The starting design is an 87-residue helical minibinder, and its target is a bacterial DUF2750 domain-containing protein. Every structure and outcome described here is computed, and none comes from an experiment.

Target sequence: MGMEPGRYRPLMSQSGSQAAAFFRDVVVHRKVWTVRDSAGYPAPLTSDGRRSMPFWSSLSRAKKIIGTVAAYSGFEPVEIPLDVWLGKWLPDLSEDETLIGVNWSGARAVGWDLEVQQVIARISAVGGA

Starting design: EEEEGREVTPETVREILRAIDAHPDGELLAVWRRADAILRRRIISWEGWRRVRRRFLRRADRVIERAREAGDEERASELEAAAGPLR

Computed backbone of the complex, before any changes:
Amino acid sequence: MGMEPGRYRPLMSQSGSQAAAFFRDVVVHRKVWTVRDSAGYPAPLTSDGRRSMPFWSSLSRAKKIIGTVAAYSGFEPVEIPLDVWLGKWLPDLSEDETLIGVNWSGARAVGWDLEVQQVIARISAVGGA
Amino acid sequence: EEEEGREVTPETVREILRAIDAHPDGELLAVWRRADAILRRRIISWEGWRRVRRRFLRRADRVIERAREAGDEERASELEAAAGPLR
Repeated sequence: MGMEPGRYRPLMSQSGSQAAAFFRDVVVHRKVWTVRDSAGYPAPLTSDGRRSMPFWSSLSRAKKIIGTVAAYSGFEPVEIPLDVWLGKWLPDLSEDETLIGVNWSGARAVGWDLEVQQVIARISAVGGA
Repeated sequence: EEEEGREVTPETVREILRAIDAHPDGELLAVWRRADAILRRRIISWEGWRRVRRRFLRRADRVIERAREAGDEERASELEAAAGPLR
């Protein structure tokens, strides 16, 4: 008899599921990760014509991209405390119209790209600041 | 260079910046289109991108202003179309 009602929920895209995990986990862990190399932090072009800097909610997610996506193989992970991210990084990125990539995944290292204000609002709503 | 996802080197960024600075007003759009084509296919550092973006916008604003003062609405319009999405 035990049918599993939730088994037939609509499937989120992988990028949508990864974005949801970003906000859930970042508030709990109070840190984010990005990657950098000798040239600095990446800001690849999105399909919408905007630049986006990627961030991950865990070291293992960042390492997976470095280990599996050739374009990122020369990068190293960088940890940023959440308060520093919100107070310094996001304002600087917003000033130059740079989007925030959240938990990019897959063979091409892509996912949701959000405006800084959307990121700030979501962090505030989830964490209660 | 032509491979999608290849990193843009600091030297390439410097070359683009020099090109934006060096060419006459009438050549700025062509210079930008070439730089943009390179940049669209590759990963660039945020620091490099902000330098290129800001340098182009600063010069484009000045060239647009001069073009409008001279009545050259075609140059102004073409540069505005290239600059607007970057603002």

The binder sets its second helix, the following loop and the start of its third helix against the target loop D37 to L45 and nearby target R51. Binder I44 and W46 form backbone hydrogen bonds with target A43 and Y41, respectively. Further along the third helix, binder R50, R53 and R54 face an acidic patch around target D96. Each mutant is compared with the parent sequence, meaning the best design so far.

## Mutant 1: W49E

Binder W49, in the third helix, lies against target R51. Swapping it for glutamate is predicted to destabilize the complex, so the parent sequence stands. The mutant has no reliable docked position. Although glutamate could pair with arginine, a broad aromatic face probably suits this one better than an opposite charge does.

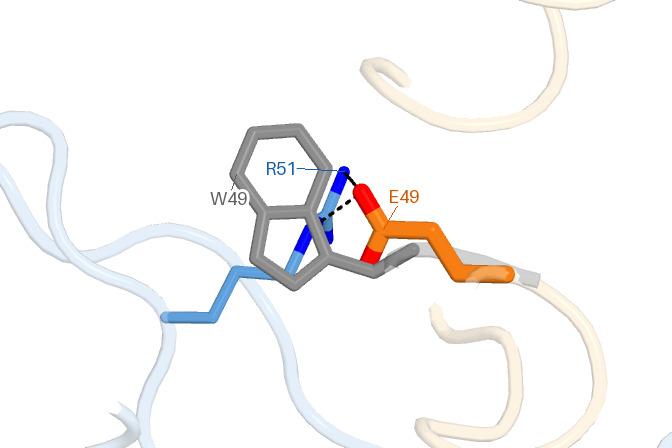
W49E beside target R51, with the old side chain in gray, the new one in orange and target residues in blue. The close-ups each come from a single predicted structure, whose polar contacts are dashed; the text goes by what most predictions agree on, which may be fewer bonds.

## Mutant 2: T12E

This swap puts glutamate at binder T12, a first-helix position with no steady target contact. Computed binding goes up sharply, and T12E joins the parent sequence.

E12 makes no steady contact either. Elsewhere, binder W46 trades its hydrogen bond to target T98 for one to D96 and stops packing against A43. Glutamate favors helices more than threonine does and may steady the fold, but the contacts do not explain so large a gain.

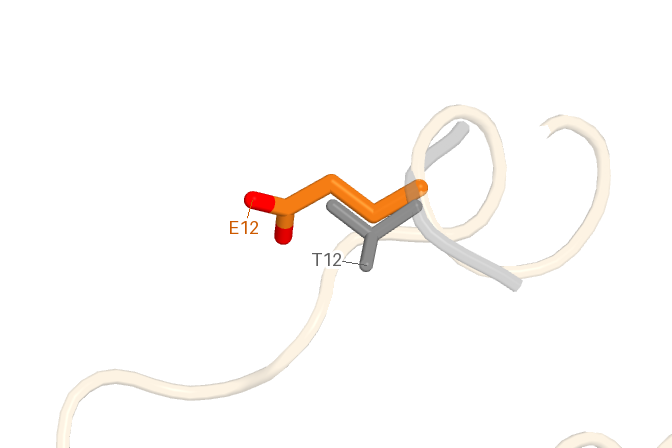
T12E, with no target residue close enough to draw.

## Mutant 3: W46R

Binder W46 nestles among target M53, D92, L93, D96 and T98, with hydrogen bonds to Y41 and D96. With arginine in its place, computed binding falls steeply, and W46 stays. No dependable pose emerges. Arginine might complement the aspartates, but it probably cannot replace the ring against nonpolar M53 and L93.

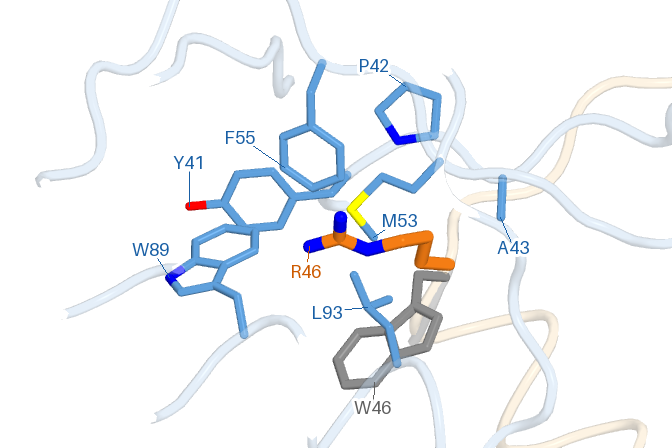
W46R laid onto the parent's pose, among target Y41, M53, F55, W89 and L93.

## Mutant 4: L39A

Binder L39, in the second helix, hydrogen-bonds through its backbone to target R51. Trimming it to alanine is predicted to destabilize the complex greatly, and the swap is dropped. The binder's placement becomes uncertain. Since alanine has the same backbone atoms, the leucine side chain may be what holds them in position.

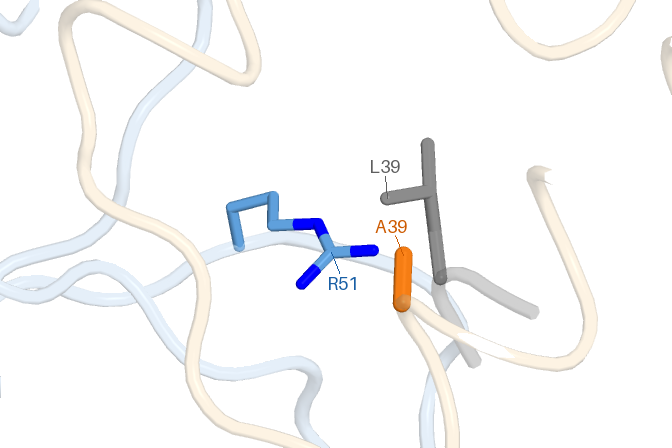
L39A next to target R51.

## Mutant 5: I43A

Alanine replaces binder I43, a loop residue resting on target P42 and Y72. Computed binding goes down by a wide margin, so isoleucine remains. The mutant cannot be docked with confidence. A lone methyl group is likely too short to cover the proline and tyrosine rings.

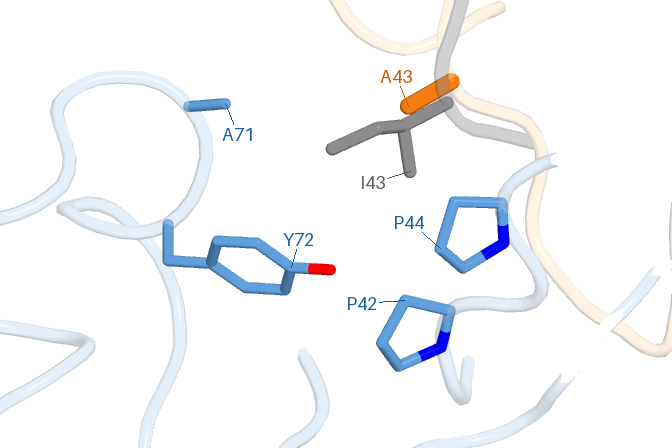
I43A overlaid on the parent's pose, with target P42, P44, A71 and Y72.

## Mutant 6: R87Y

The binder's last residue, R87, only grazes target E97. A tyrosine here is predicted to destabilize the complex and is not kept. Y87 is just as peripheral, while binder W46 moves its hydrogen bond from target D96 to T98. Losing a positive charge near an acidic surface may account for the decline.

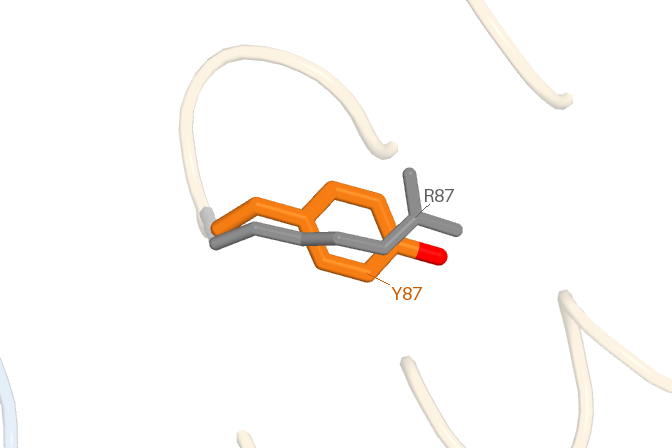
R87Y, with no target residue within drawing range.

## Mutant 7: S45V

Binder S45, in the loop before the third helix, sits against target A39 and G40 and hydrogen-bonds to the A39 backbone. Swapping in valine sends computed binding far down, and serine is retained. No trustworthy arrangement of the complex is found. Valine lacks the hydroxyl, and its branched shape probably crowds the target loop.

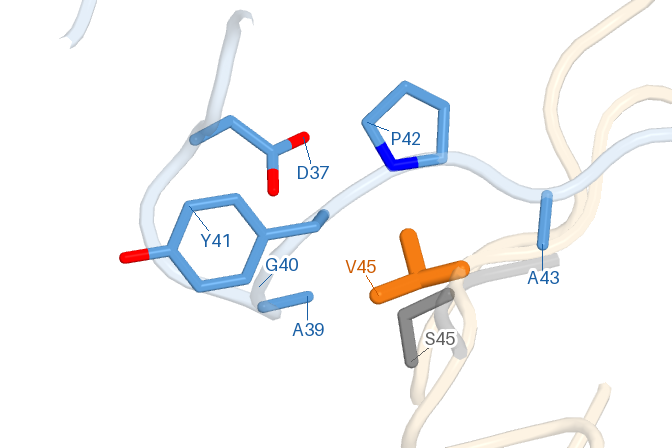
S45V by the target loop containing D37, A39, G40 and Y41.

## Mutant 8: W49G

Glycine removes the side chain of binder W49, and with it the ring that meets target R51. The swap is predicted to destabilize the complex severely, leaving the parent sequence unchanged. The pose is unresolved, as it is with glutamate. Both results point to the missing ring, and flexible glycine may also loosen the helix.

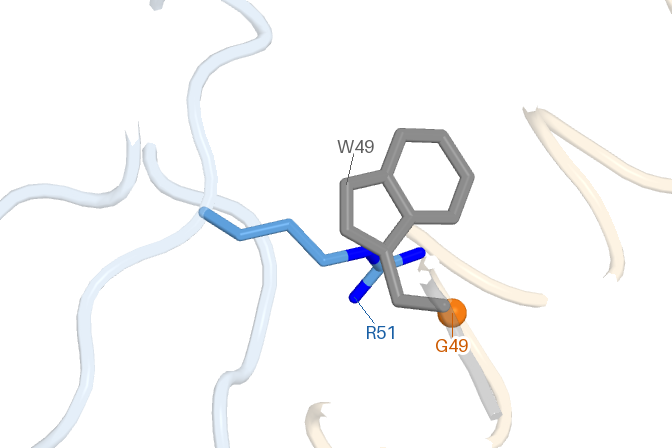
W49G alongside target R51.

## Mutant 9: H23A

Binder H23 lies in a loop and has no lasting contact with the target. With alanine there, computed binding goes up, and H23A is carried forward with T12E.

A23 also stays out of the interface. Binder W46 regains its packing against target A43 and hydrogen-bonds to T98 instead of D96. The benefit may come through the binder's own conformation, though the contacts leave the cause open.

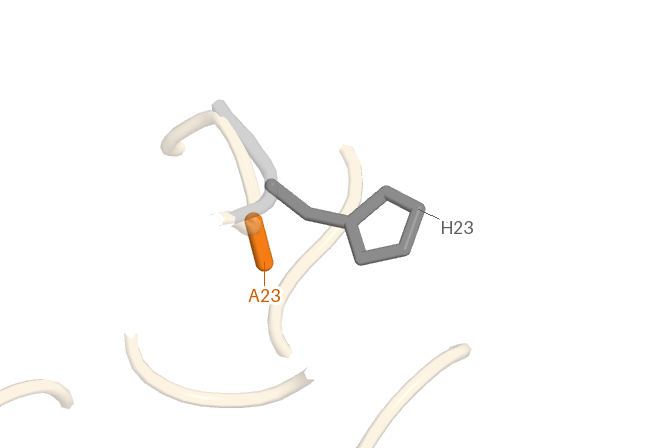
H23A, with no target residue near enough to show.

## Mutant 10: L39F

Phenylalanine enlarges binder L39, whose backbone bonds to target R51. Computed binding drops heavily, and leucine stays. F39 still makes the hydrogen bond, so that contact cannot explain the loss. With both a smaller and a larger side chain faring poorly, the position seems to need leucine's particular shape.

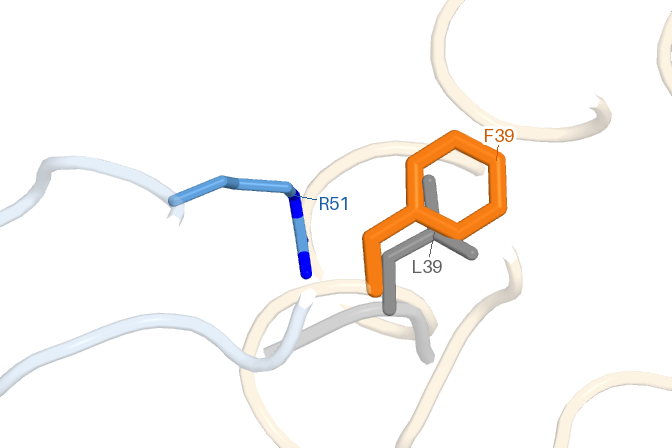
L39F near target R51.

## Mutant 11: W46R

This swap recurs in a parent sequence that now carries H23A. Here binder W46 touches target A43 as well as M53, D92, L93, D96 and T98, and retains its backbone bond to Y41. Arginine is again predicted to destabilize the complex strongly and is set aside. Once more there is no convincing pose, suggesting that both backgrounds depend on the ring's packing.

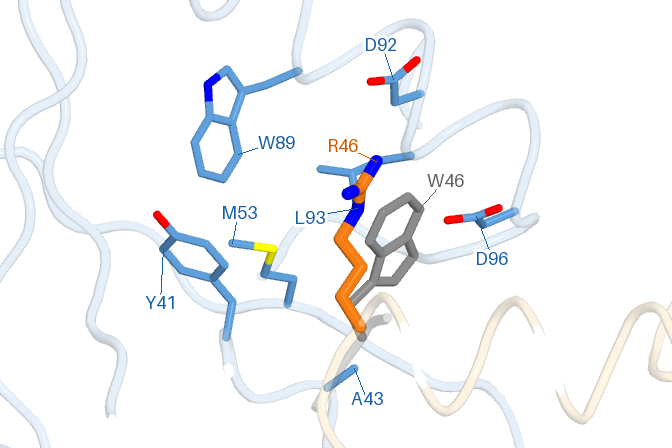
W46R among target A43, M53, D92, L93 and D96.

## Mutant 12: R53L

Binder R53, in the third helix, leans on target D96 and forms a salt bridge with it. Leucine brings computed binding down sharply, so R53 remains. The mutant lacks a well-defined position on the target. A shorter, nonpolar side chain is probably a poor match for this acidic patch.

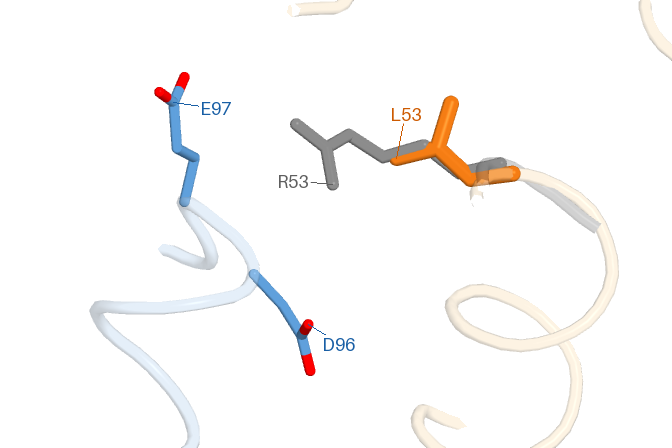
R53L with target D96 and E97.

## Mutant 13: R40T

Threonine replaces binder R40, which reaches from the second helix to target L45. This is predicted to destabilize the complex substantially and is not adopted. T40 still touches L45, so the contacts offer no clear explanation. Arginine's long aliphatic stem may cover the leucine better, and it is also more at home in a helix.

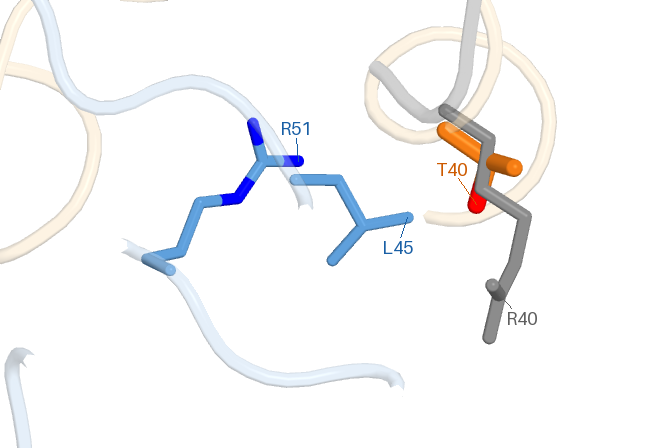
R40T beside target L45 and R51.

## Mutant 14: V8F

Binder V8, in the loop before the first helix, just brushes target A39. On swapping it for phenylalanine, computed binding goes down markedly, and valine is kept. F8 gains no real hold on A39, while binder W46 adds a hydrogen bond to target D96 and loses its packing against A43. The bulky ring may disturb the binder's own packing.

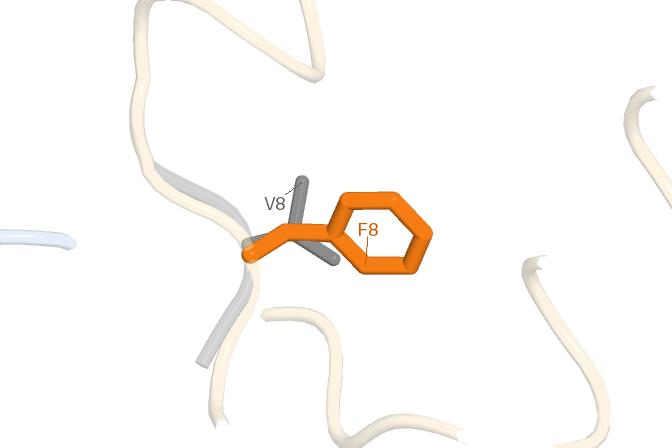
V8F, with no target residue close enough to appear.

## Mutant 15: R87K

Lysine takes over from binder R87, at the fringe of target E97. Computed binding is essentially unchanged, and the parent sequence keeps arginine. K87 makes the same glancing contact. Set beside the tyrosine result, this suggests that positive charge matters more here than which residue supplies it.

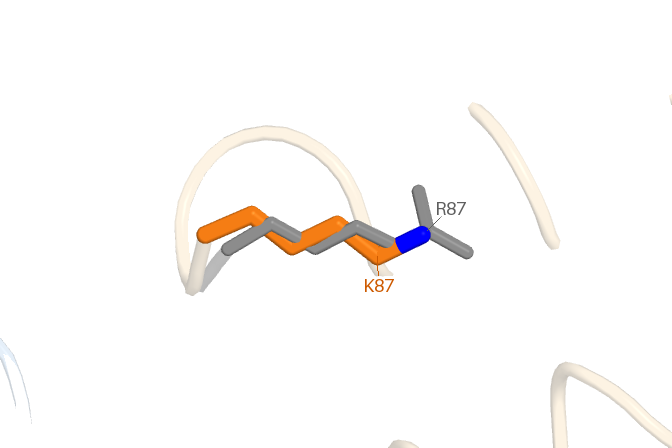
R87K, with no target residue near enough to include.

## Mutant 16: I44E

Binder loop residue I44 pairs its backbone with that of target A43. A swap to glutamate is predicted to destabilize the complex greatly and is discarded. The resulting pose is unreliable. Glutamate could form the same bond, so the branched, nonpolar isoleucine probably helps shape the loop for pairing.

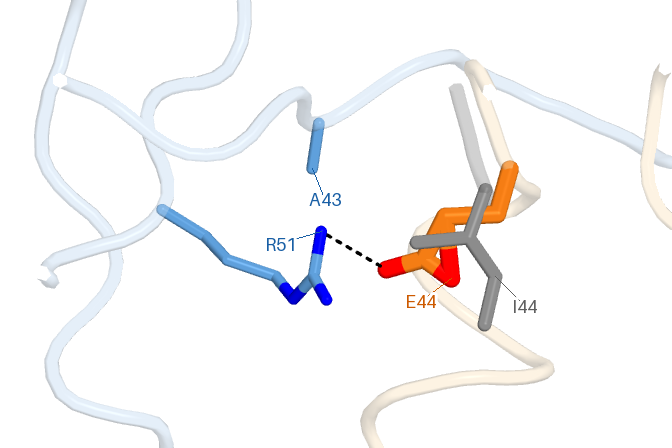
I44E with target A43 and R51.

## Mutant 17: R40W

Tryptophan replaces binder R40 where it rests against target L45. Computed binding falls a long way, and arginine stays. The binder can no longer be placed with any certainty. Together with the threonine result, this hints that the site favors a long, flexible side chain, a positive charge, or both.

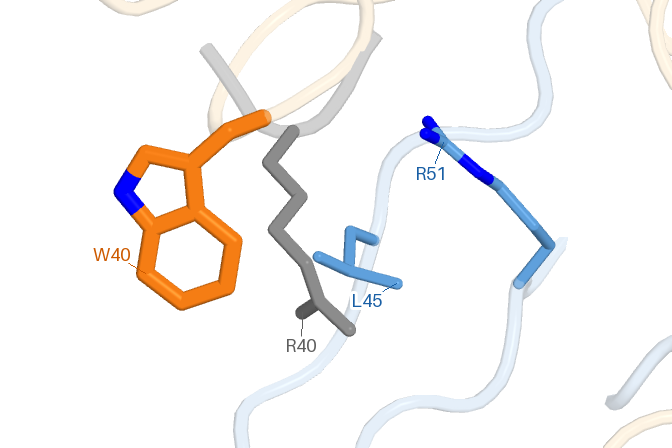
R40W near target L45 and R51.

## Mutant 18: E7P

Binder E7, in the N-terminal loop, holds its negative charge close to that of target D37. Proline is predicted to stabilize the complex, and E7P enters the parent sequence.

P7 settles against target F75, and binder I43 gains contact with target P44. Binder W46 shifts its hydrogen bond from target T98 to D96 and leaves A43, while binder R53 loses its salt bridge to D96. Relieving repulsion and adding nonpolar contact likely outweigh those losses.

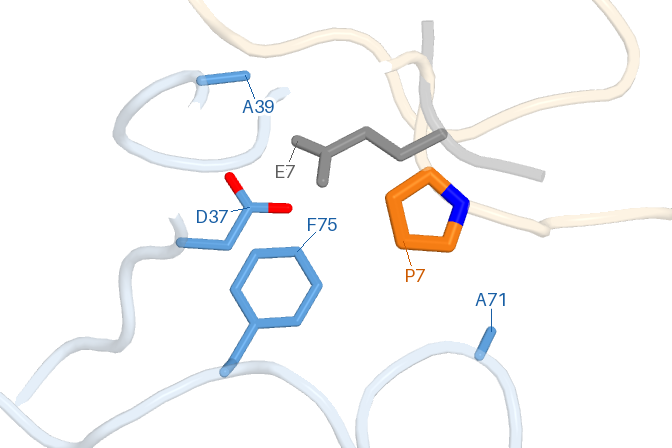
E7P among target D37, A39, A71 and F75.

## The final design and what the target favors

The best design combines T12E, H23A and E7P. Its computed binding is far above that of the start, and its interface is predicted with confidence.

Final design: EEEEGRPVTPEEVREILRAIDAAPDGELLAVWRRADAILRRRIISWEGWRRVRRRFLRRADRVIERAREAGDEERASELEAAAGPLR

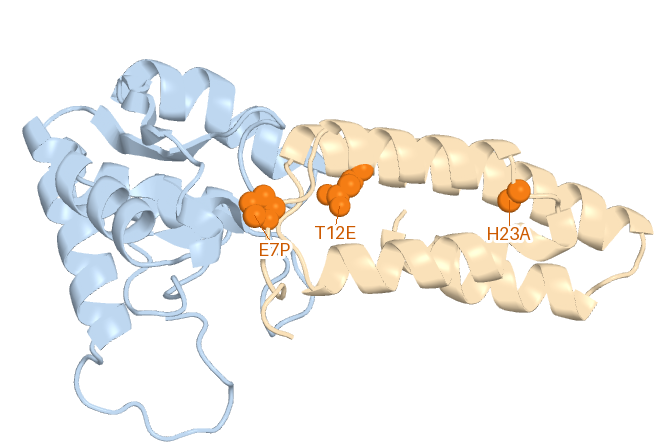
The final complex, with the target in pale blue, the binder in pale orange and the side chains changed by E7P, T12E and H23A as orange spheres.

The predictions favor a binder that follows the target's A39 to L45 loop closely, with backbone hydrogen bonds from binder I44 and W46. They favor a sizeable nonpolar side chain at binder position 43, isoleucine at 44 and a small hydroxyl-bearing one at 45. Tryptophan is preferred at 46, against target M53 and L93, and at 49, against target R51. In the second helix, binder L39 and R40 outperform both the smaller and the bulkier replacements tried.

Near target D96 and E97, the predictions favor positive charge. Binder R50 keeps its salt bridge, position 87 accepts lysine, and arginine beats leucine at 53, although that bridge is absent from the final model. Near target D37 and F75, proline at binder position 7 is preferred to an acid. Away from the interface, binder E12 and A23 are favored for reasons that remain unclear.

The swaps to avoid are those that remove either interface tryptophan, shrink binder I43, put an acid at 44, or add bulk at 8 or 45. Whether binder W46 hydrogen-bonds to target D96 or T98 is a poor guide, since each arrangement appears with both gains and losses in computed binding.